The target is a helix-hairpin-helix domain-containing protein from a Gammaproteobacteria bacterium.

Target sequence: MKLISQSAVLATFLFSATLNASPVNINTASASDIAKSLSGIGMSKAQQVVKYRQKNGNFQNAADIVLVKGIGSSTYEKNKADILIK

Starting nanobody binder, numbered sequentially along the chain: QVQLVESGGGVVQPGRSLRLSCAASGSLDGLIKIGWYRQAPGKQRELVASIIVELSSINYADSVKGRFTISRDNSKNTMYLQMNSLKPEDTAVYYCYATLRDAAGGPDSEPILYWGQGTQVTVSS

This is the structural model for those sequences.
Amino acid sequence: MKLISQSAVLATFLFSATLNASPVNINTASASDIAKSLSGIGMSKAQQVVKYRQKNGNFQNAADIVLVKGIGSSTYEKNKADILIK
Amino acid sequence: QVQLVESGGGVVQPGRSLRLSCAASGSLDGLIKIGWYRQAPGKQRELVASIIVELSSINYADSVKGRFTISRDNSKNTMYLQMNSLKPEDTAVYYCYATLRDAAGGPDSEPILYWGQGTQVTVSS
Repeated sequence: MKLISQSAVLATFLFSATLNASPVNINTASASDIAKSLSGIGMSKAQQVVKYRQKNGNFQNAADIVLVKGIGSSTYEKNKADILIK
Repeated sequence: QVQLVESGGGVVQPGRSLRLSCAASGSLDGLIKIGWYRQAPGKQRELVASIIVELSSINYADSVKGRFTISRDNSKNTMYLQMNSLKPEDTAVYYCYATLRDAAGGPDSEPILYWGQGTQVTVSS
């Protein structure tokens, strides 16, 4: 009985670890990778990131992600350490 | 609708200074980014300096770092570019620009980019 409880607790820790943001290059990554890597950016917003760079060229500054439809300053601040341009 | 009008361009000798102004008219509600681009004859338009307003994030092109300073006077809806130690390579038409998100359209509205008409800066001996 205790081993089953320990396995449930371990799964909770693994679930928490999988929710952490991770670095991603917004000039080269796919929408899927952007959505997996950045907190508060799902597939729809990640597709807008890719559309923006296709229309406007590569991001020259990470903070310029706030120019993407649906992405604002609070989302940028959450992720700024993980938003790479090179 | 936003209109941007640049002023302060001119002809100066190398090593001298100019200050460009960009006056905005209309509502700046939803302002995201303001800045300056320049375009020399036969060259692509390039970023000079910019501000992401809510973040106070300022960026300069490598070619102007330490010589140019972007600033803003919020009470008059005016942005400035102080250009010191001017070089012949700085000769270009300078454009101010602003990106706004429509405040009435909500946080998911498509941002709109506005350009000024440009002001000529010529640096020659």

Nothing here is measured: every structure and every effect on binding is a model's prediction.

## Step 1

Problem: Assume E54→D and A104→D are introduced into the binder. Is binding predicted to drop?

Solution: No, it is predicted to stay level, and the starting design remains the parent, the best so far. In CDR2, E54 hydrogen-bonds to and packs against target S73, which the shorter aspartate only grazes. Position 104, in CDR3, makes no lasting contact either way.

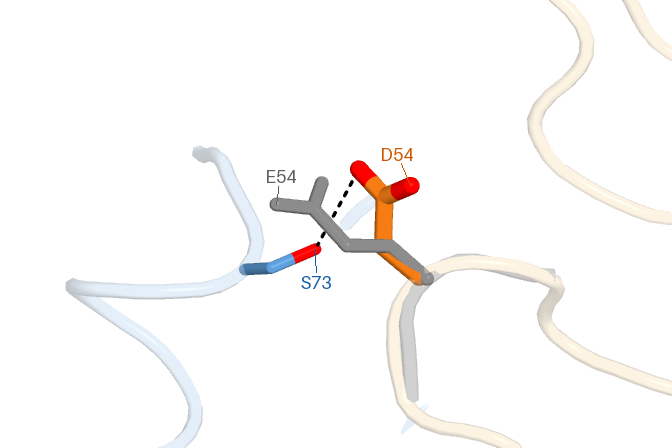
E54→D beside target S73, with the old side chain gray, the new one orange and the target blue. Here and below, any dashes link polar atoms that lie close in one sampled model; a bond that most other predictions lack is treated as absent in the text.

## Step 2

Problem: Following I52→Q and E54→M in CDR2, how does binding compare with the parent's?

Solution: It is predicted to be far worse, and both edits are dropped. The parent's I52 rests on target V66 and its E54 bonds to target S73, but the variant cannot be placed reliably. Polar glutamine may suit the hydrophobic valine poorly, though neither edit is isolated.

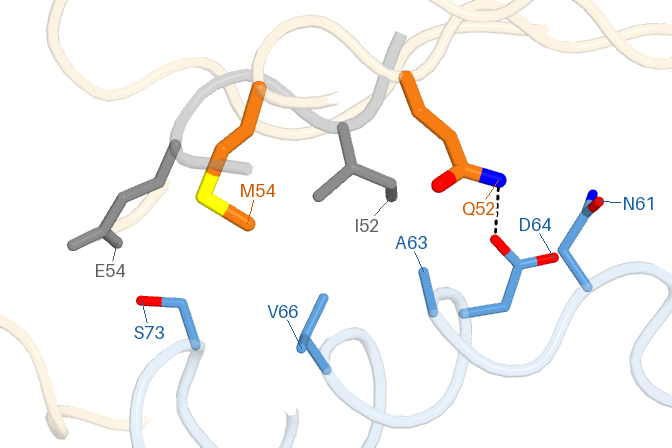
I52→Q and E54→M with target N61, A63, D64, V66 and S73.

## Step 3

Problem: Statement: S57→G in CDR2 would impair recognition of the target. True?

Solution: True, recognition is predicted to suffer, so serine stays. It brushes target A63, whereas glycine keeps no stable contact. So light a touch explains little; glycine may also loosen the loop.

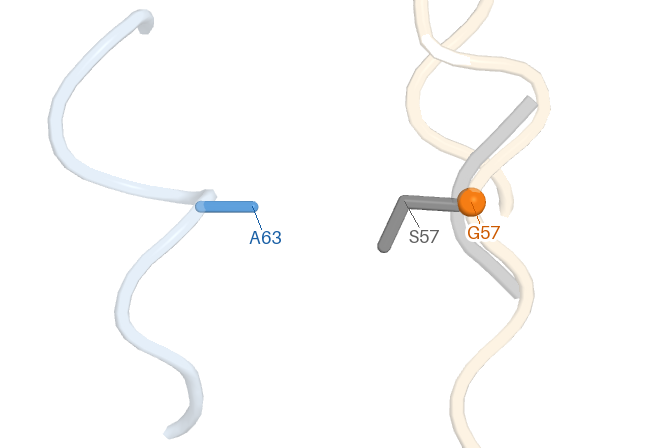
S57→G near target A63.

## Step 4

Problem: Is T99→Y in CDR3 harmful or helpful?

Solution: Helpful, the prediction suggests, and this becomes the parent. Both side chains pack against target L67, but the aromatic ring probably covers that hydrophobic residue more fully. Binder I52 also gains packing with target A63.

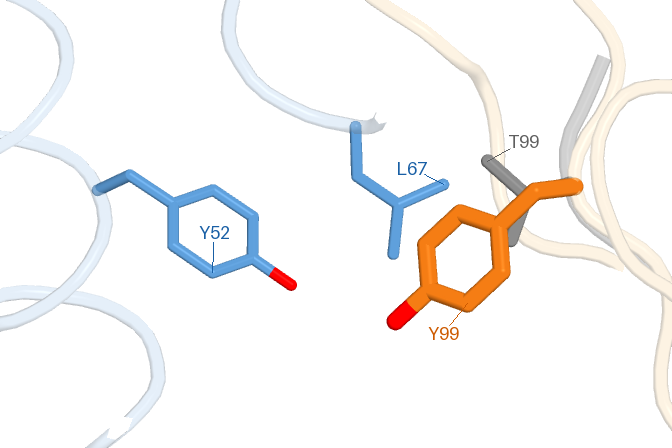
T99→Y with target Y52 and L67.

## Step 5

Problem: True or false: Y99→I strengthens binding.

Solution: False; predicted binding weakens, and tyrosine stays. Isoleucine still meets target L67, and binder P107 gains packing on target G70 and G72. However, binder I52 loses target A63 and binder P111 loses target L67, suggesting that the ring helps seat other residues.

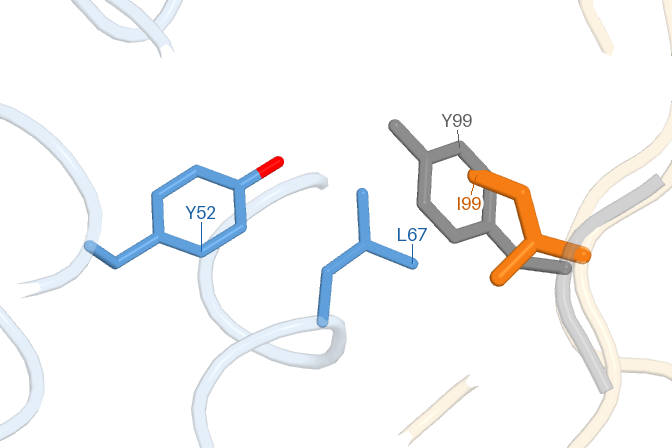
Y99→I with target Y52 and L67.

## Step 6

Problem: Do N59→W in CDR2 and Y99→R render the binder less effective?

Solution: Yes, much less by prediction, and neither is kept. Tryptophan retains the packing on target N61 and adds a hydrogen bond to the backbone of target Q60. Arginine still lies against target L67, but binder R101 loses its bond to the target V68 backbone. A charge beside leucine may be costly, although either edit could be responsible.

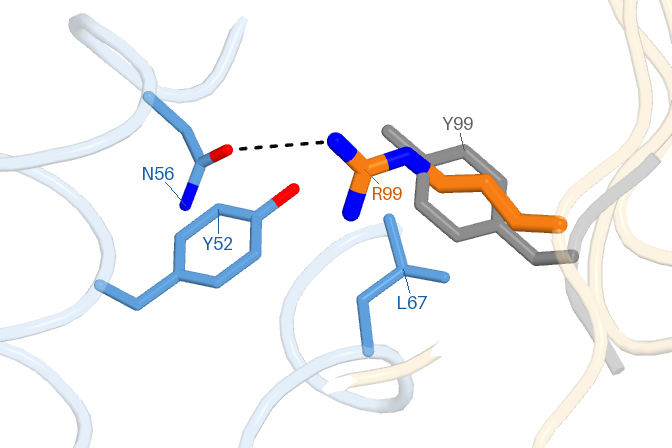
Y99→R with target Y52, N56 and L67.

## Step 7

Problem: Assume R101→P and P111→A are introduced in CDR3. Is binding predicted to drop?

Solution: Yes, it is predicted to drop sharply, so the parent stands. R101 hydrogen-bonds to the backbone of target V66 and V68; proline has no donor and loses steady contact. P111 packs against target L67, which alanine scarcely reaches. Either loss could matter.

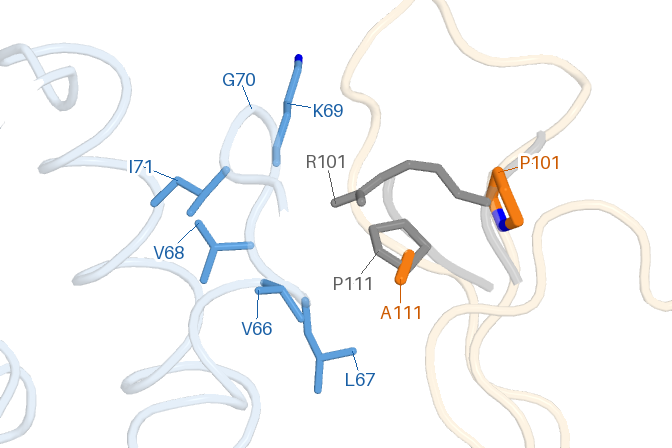
R101→P and P111→A along target V66 to I71.

## Step 8

Problem: Following K33→Y in CDR1, how does binding compare with the parent's?

Solution: It is predicted to be far worse, and lysine stays. K33 forms a salt bridge with target D64 and packs on target L67. The tyrosine variant has no dependable binding position, plausibly because the ring removes the charge pairing and adds bulk.

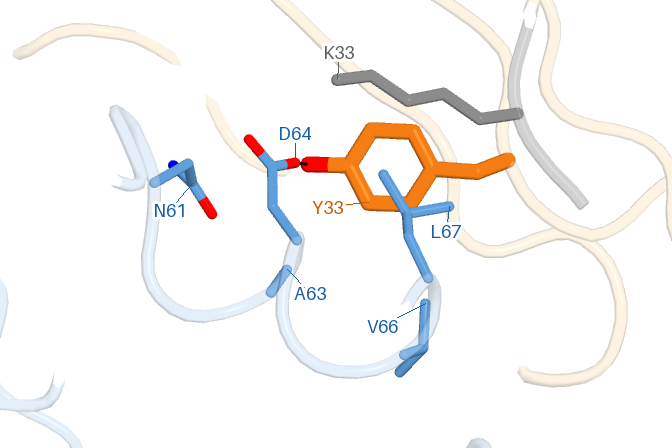
K33→Y with target N61, A63, D64, V66 and L67.

## Step 9

Problem: Statement: Y99→S would impair recognition of the target. True?

Solution: True, predicted recognition is severely impaired, and the edit is discarded. Small, polar serine hardly reaches target L67, probably leaving bare the hydrophobic surface that tyrosine covers.

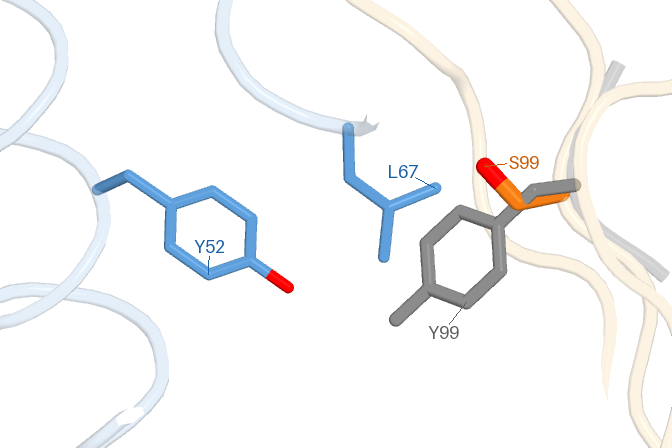
Y99→S with target Y52 and L67.

## Step 10

Problem: Is K33→S harmful or helpful?

Solution: Harmful, according to the prediction, so K33 remains. Serine loses the salt bridge to target D64 and only skims target L67. The binder shifts: its I32 leaves target L67, and its R101 releases the target V66 and V68 backbone. Binder Y37 now hydrogen-bonds to target Y52 and packs on target N56, while binder Q44 bonds to the target Q54 backbone, apparently without making up the loss. Lysine seems to anchor the binder's orientation.

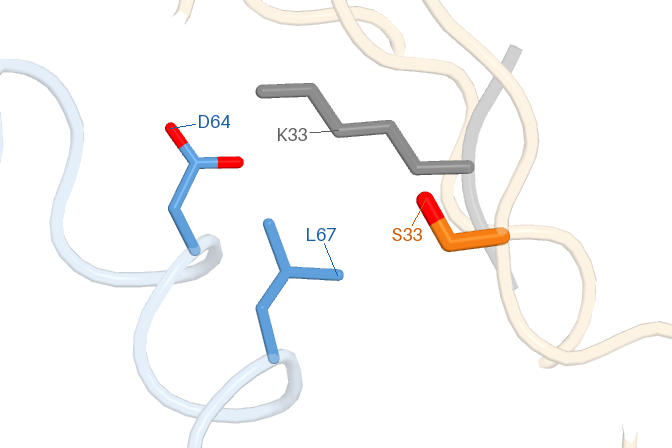
K33→S with target D64 and L67.

## Step 11

Problem: True or false: S57→I strengthens binding.

Solution: True, predicted binding improves, and the new parent carries I57 alongside Y99. Where serine merely brushes target A63, isoleucine packs against target Y76. A larger hydrophobic side chain likely suits that aromatic surface.

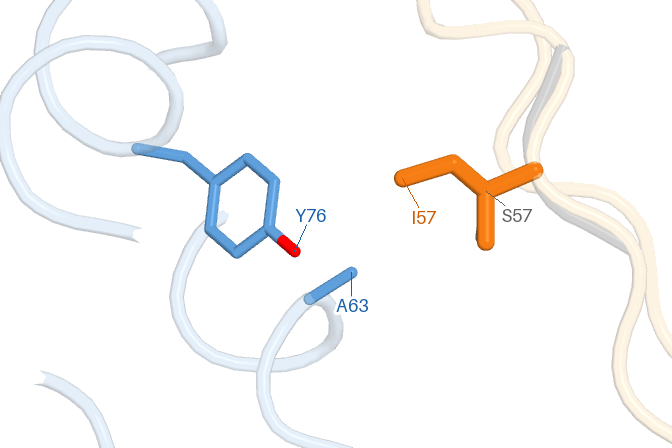
S57→I with target A63 and Y76.

## Step 12

Problem: Does S109→E in CDR3 render the binder less effective?

Solution: No, it is predicted to be about equally effective, and the parent is unchanged. Both residues make only glancing contact with target K69. Despite the opposite charges, glutamate forms no salt bridge.

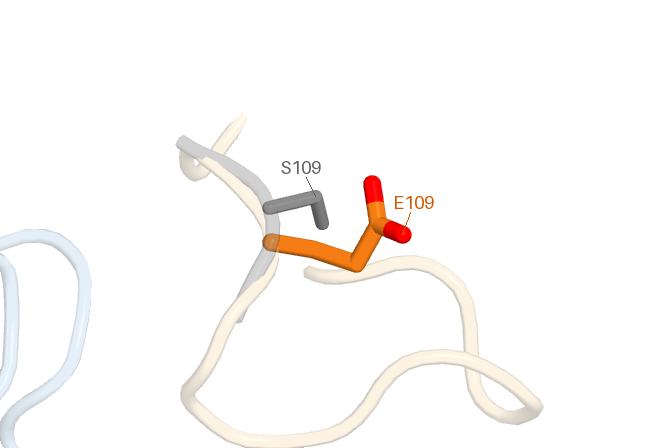
S109→E, with no target residue close enough to be drawn.

## Step 13

Problem: Assume E54→D is introduced on its own. Is binding predicted to drop?

Solution: No, it is predicted to hold roughly steady, and E54 stays. As in step 1, aspartate gives up the hydrogen bond and packing with target S73 for a faint touch. That bond appears to contribute little, perhaps because water is an equally good partner.

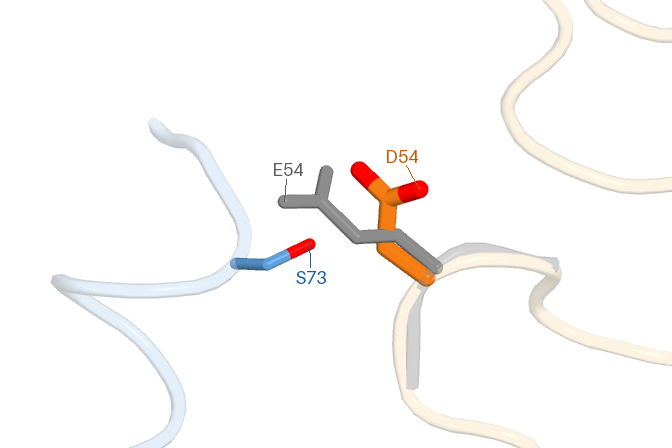
E54→D beside target S73.

## Step 14

Problem: Following Y99→D and D108→N in CDR3, how does binding compare with the parent's?

Solution: It is predicted to be worse, and both are set aside. Aspartate still packs on target L67, and position 108 grazes target K69 and G70 as before. The contacts reveal little, but losing the ring is the likelier cause, given the other results at 99.

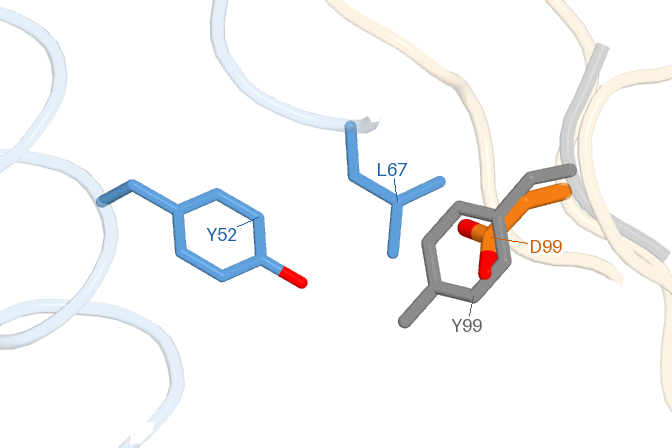
Y99→D with target Y52 and L67.

## Step 15

Problem: Statement: L55→S in CDR2 would impair recognition of the target. True?

Solution: True, a large loss is predicted, so leucine stays. L55 nestles against S73, Y76 and E77 on a target helix. Serine loses Y76 and barely reaches the others, presumably leaving this patch unfilled.

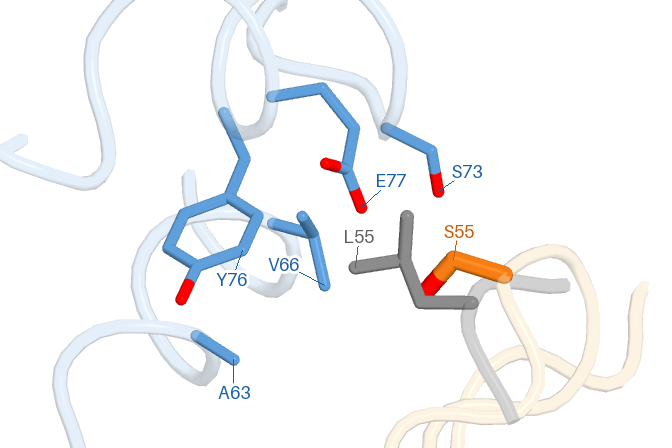
L55→S with target A63, V66, S73, Y76 and E77.

## Step 16

Problem: Is L55→E harmful or helpful?

Solution: Very harmful, the model suggests, and it is not kept. Glutamate retains leucine's packing on target Y76 and hydrogen-bonds to target S73, but brings its negative charge close to target E77. Repulsion probably adds to the cost of losing a hydrophobic side chain.

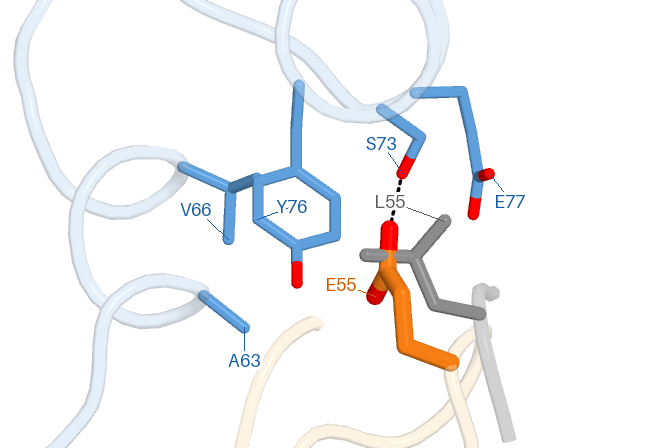
L55→E with target A63, V66, S73, Y76 and E77.

## Step 17

Problem: True or false: Y99→I strengthens binding now that the parent carries I57.

Solution: False; predicted binding again gets weaker, and Y99 remains. Both residues pack on target L67, so the contacts do not explain the gap. Hydrophobicity alone seems insufficient, and the ring's size or flat shape may matter.

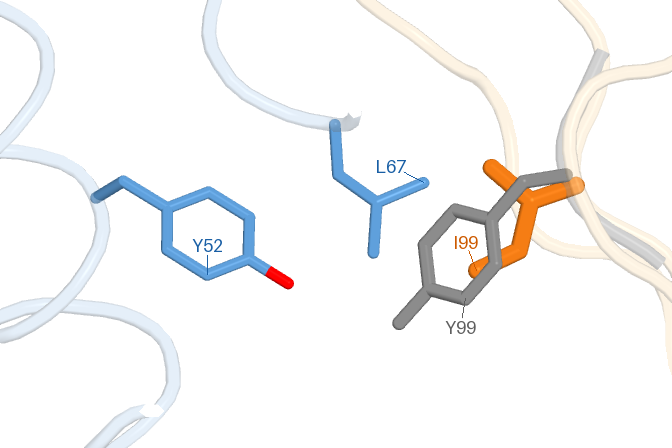
Y99→I with target Y52 and L67.

## Step 18

Problem: Do G105→V and P107→V in CDR3 render the binder less effective?

Solution: No, it is predicted to be more effective, and both are kept. Neither position has a lasting target contact in the parent, and V105 still has none. V107 forms a backbone-to-backbone hydrogen bond with target G70. Unlike proline, valine has a backbone NH to donate, which may help, but the edits are not tested separately.

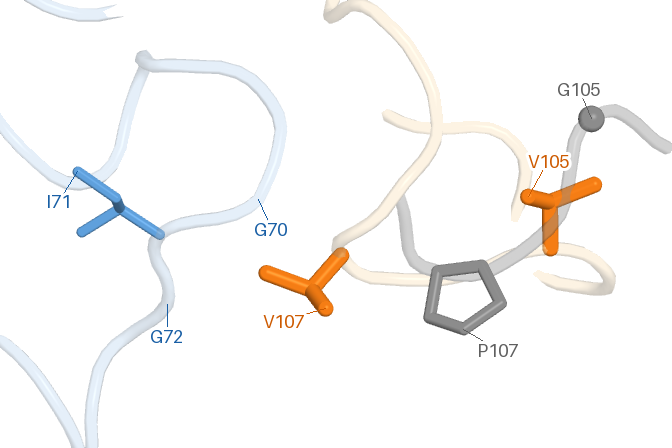
P107→V and G105→V with target G70, I71 and G72.

## What the target wants

The best design carries S57→I, T99→Y, G105→V and P107→V. It is predicted to bind far better than the start, with a confidently modelled interface.

Final sequence: QVQLVESGGGVVQPGRSLRLSCAASGSLDGLIKIGWYRQAPGKQRELVASIIVELSIINYADSVKGRFTISRDNSKNTMYLQMNSLKPEDTAVYYCYAYLRDAAVGVDSEPILYWGQGTQVTVSS

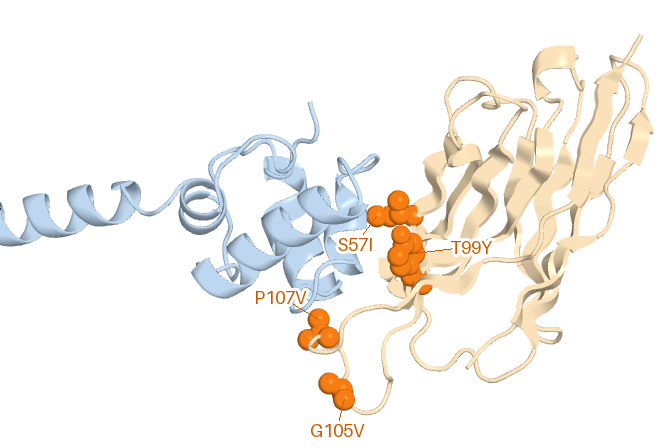
The final complex, with the target pale blue, the binder pale orange and side chains that differ from the start as orange spheres.

The predictions favor covering target L67 with binder I32, K33, P111 and Y99, with tyrosine the best residue tried at 99. They also favor lysine at binder position 33, paired with target D64. In CDR2 they favor hydrophobic side chains: L55 and I57 against target Y76, and probably I52 against target A63 and V66. Binder N59 rests on target N61, while position 54 tolerates either acidic residue.

The favored design also grips the target's backbone, through binder R101 at V66, V68 and I71, and through the main chain of binder V107 at G70.

The predictions argue against replacing binder K33, putting a small or aliphatic residue at 99, placing glycine at 57, or giving 55 a small polar or acidic side chain. The acidic residues tried at binder positions 104 and 109 bring no predicted gain.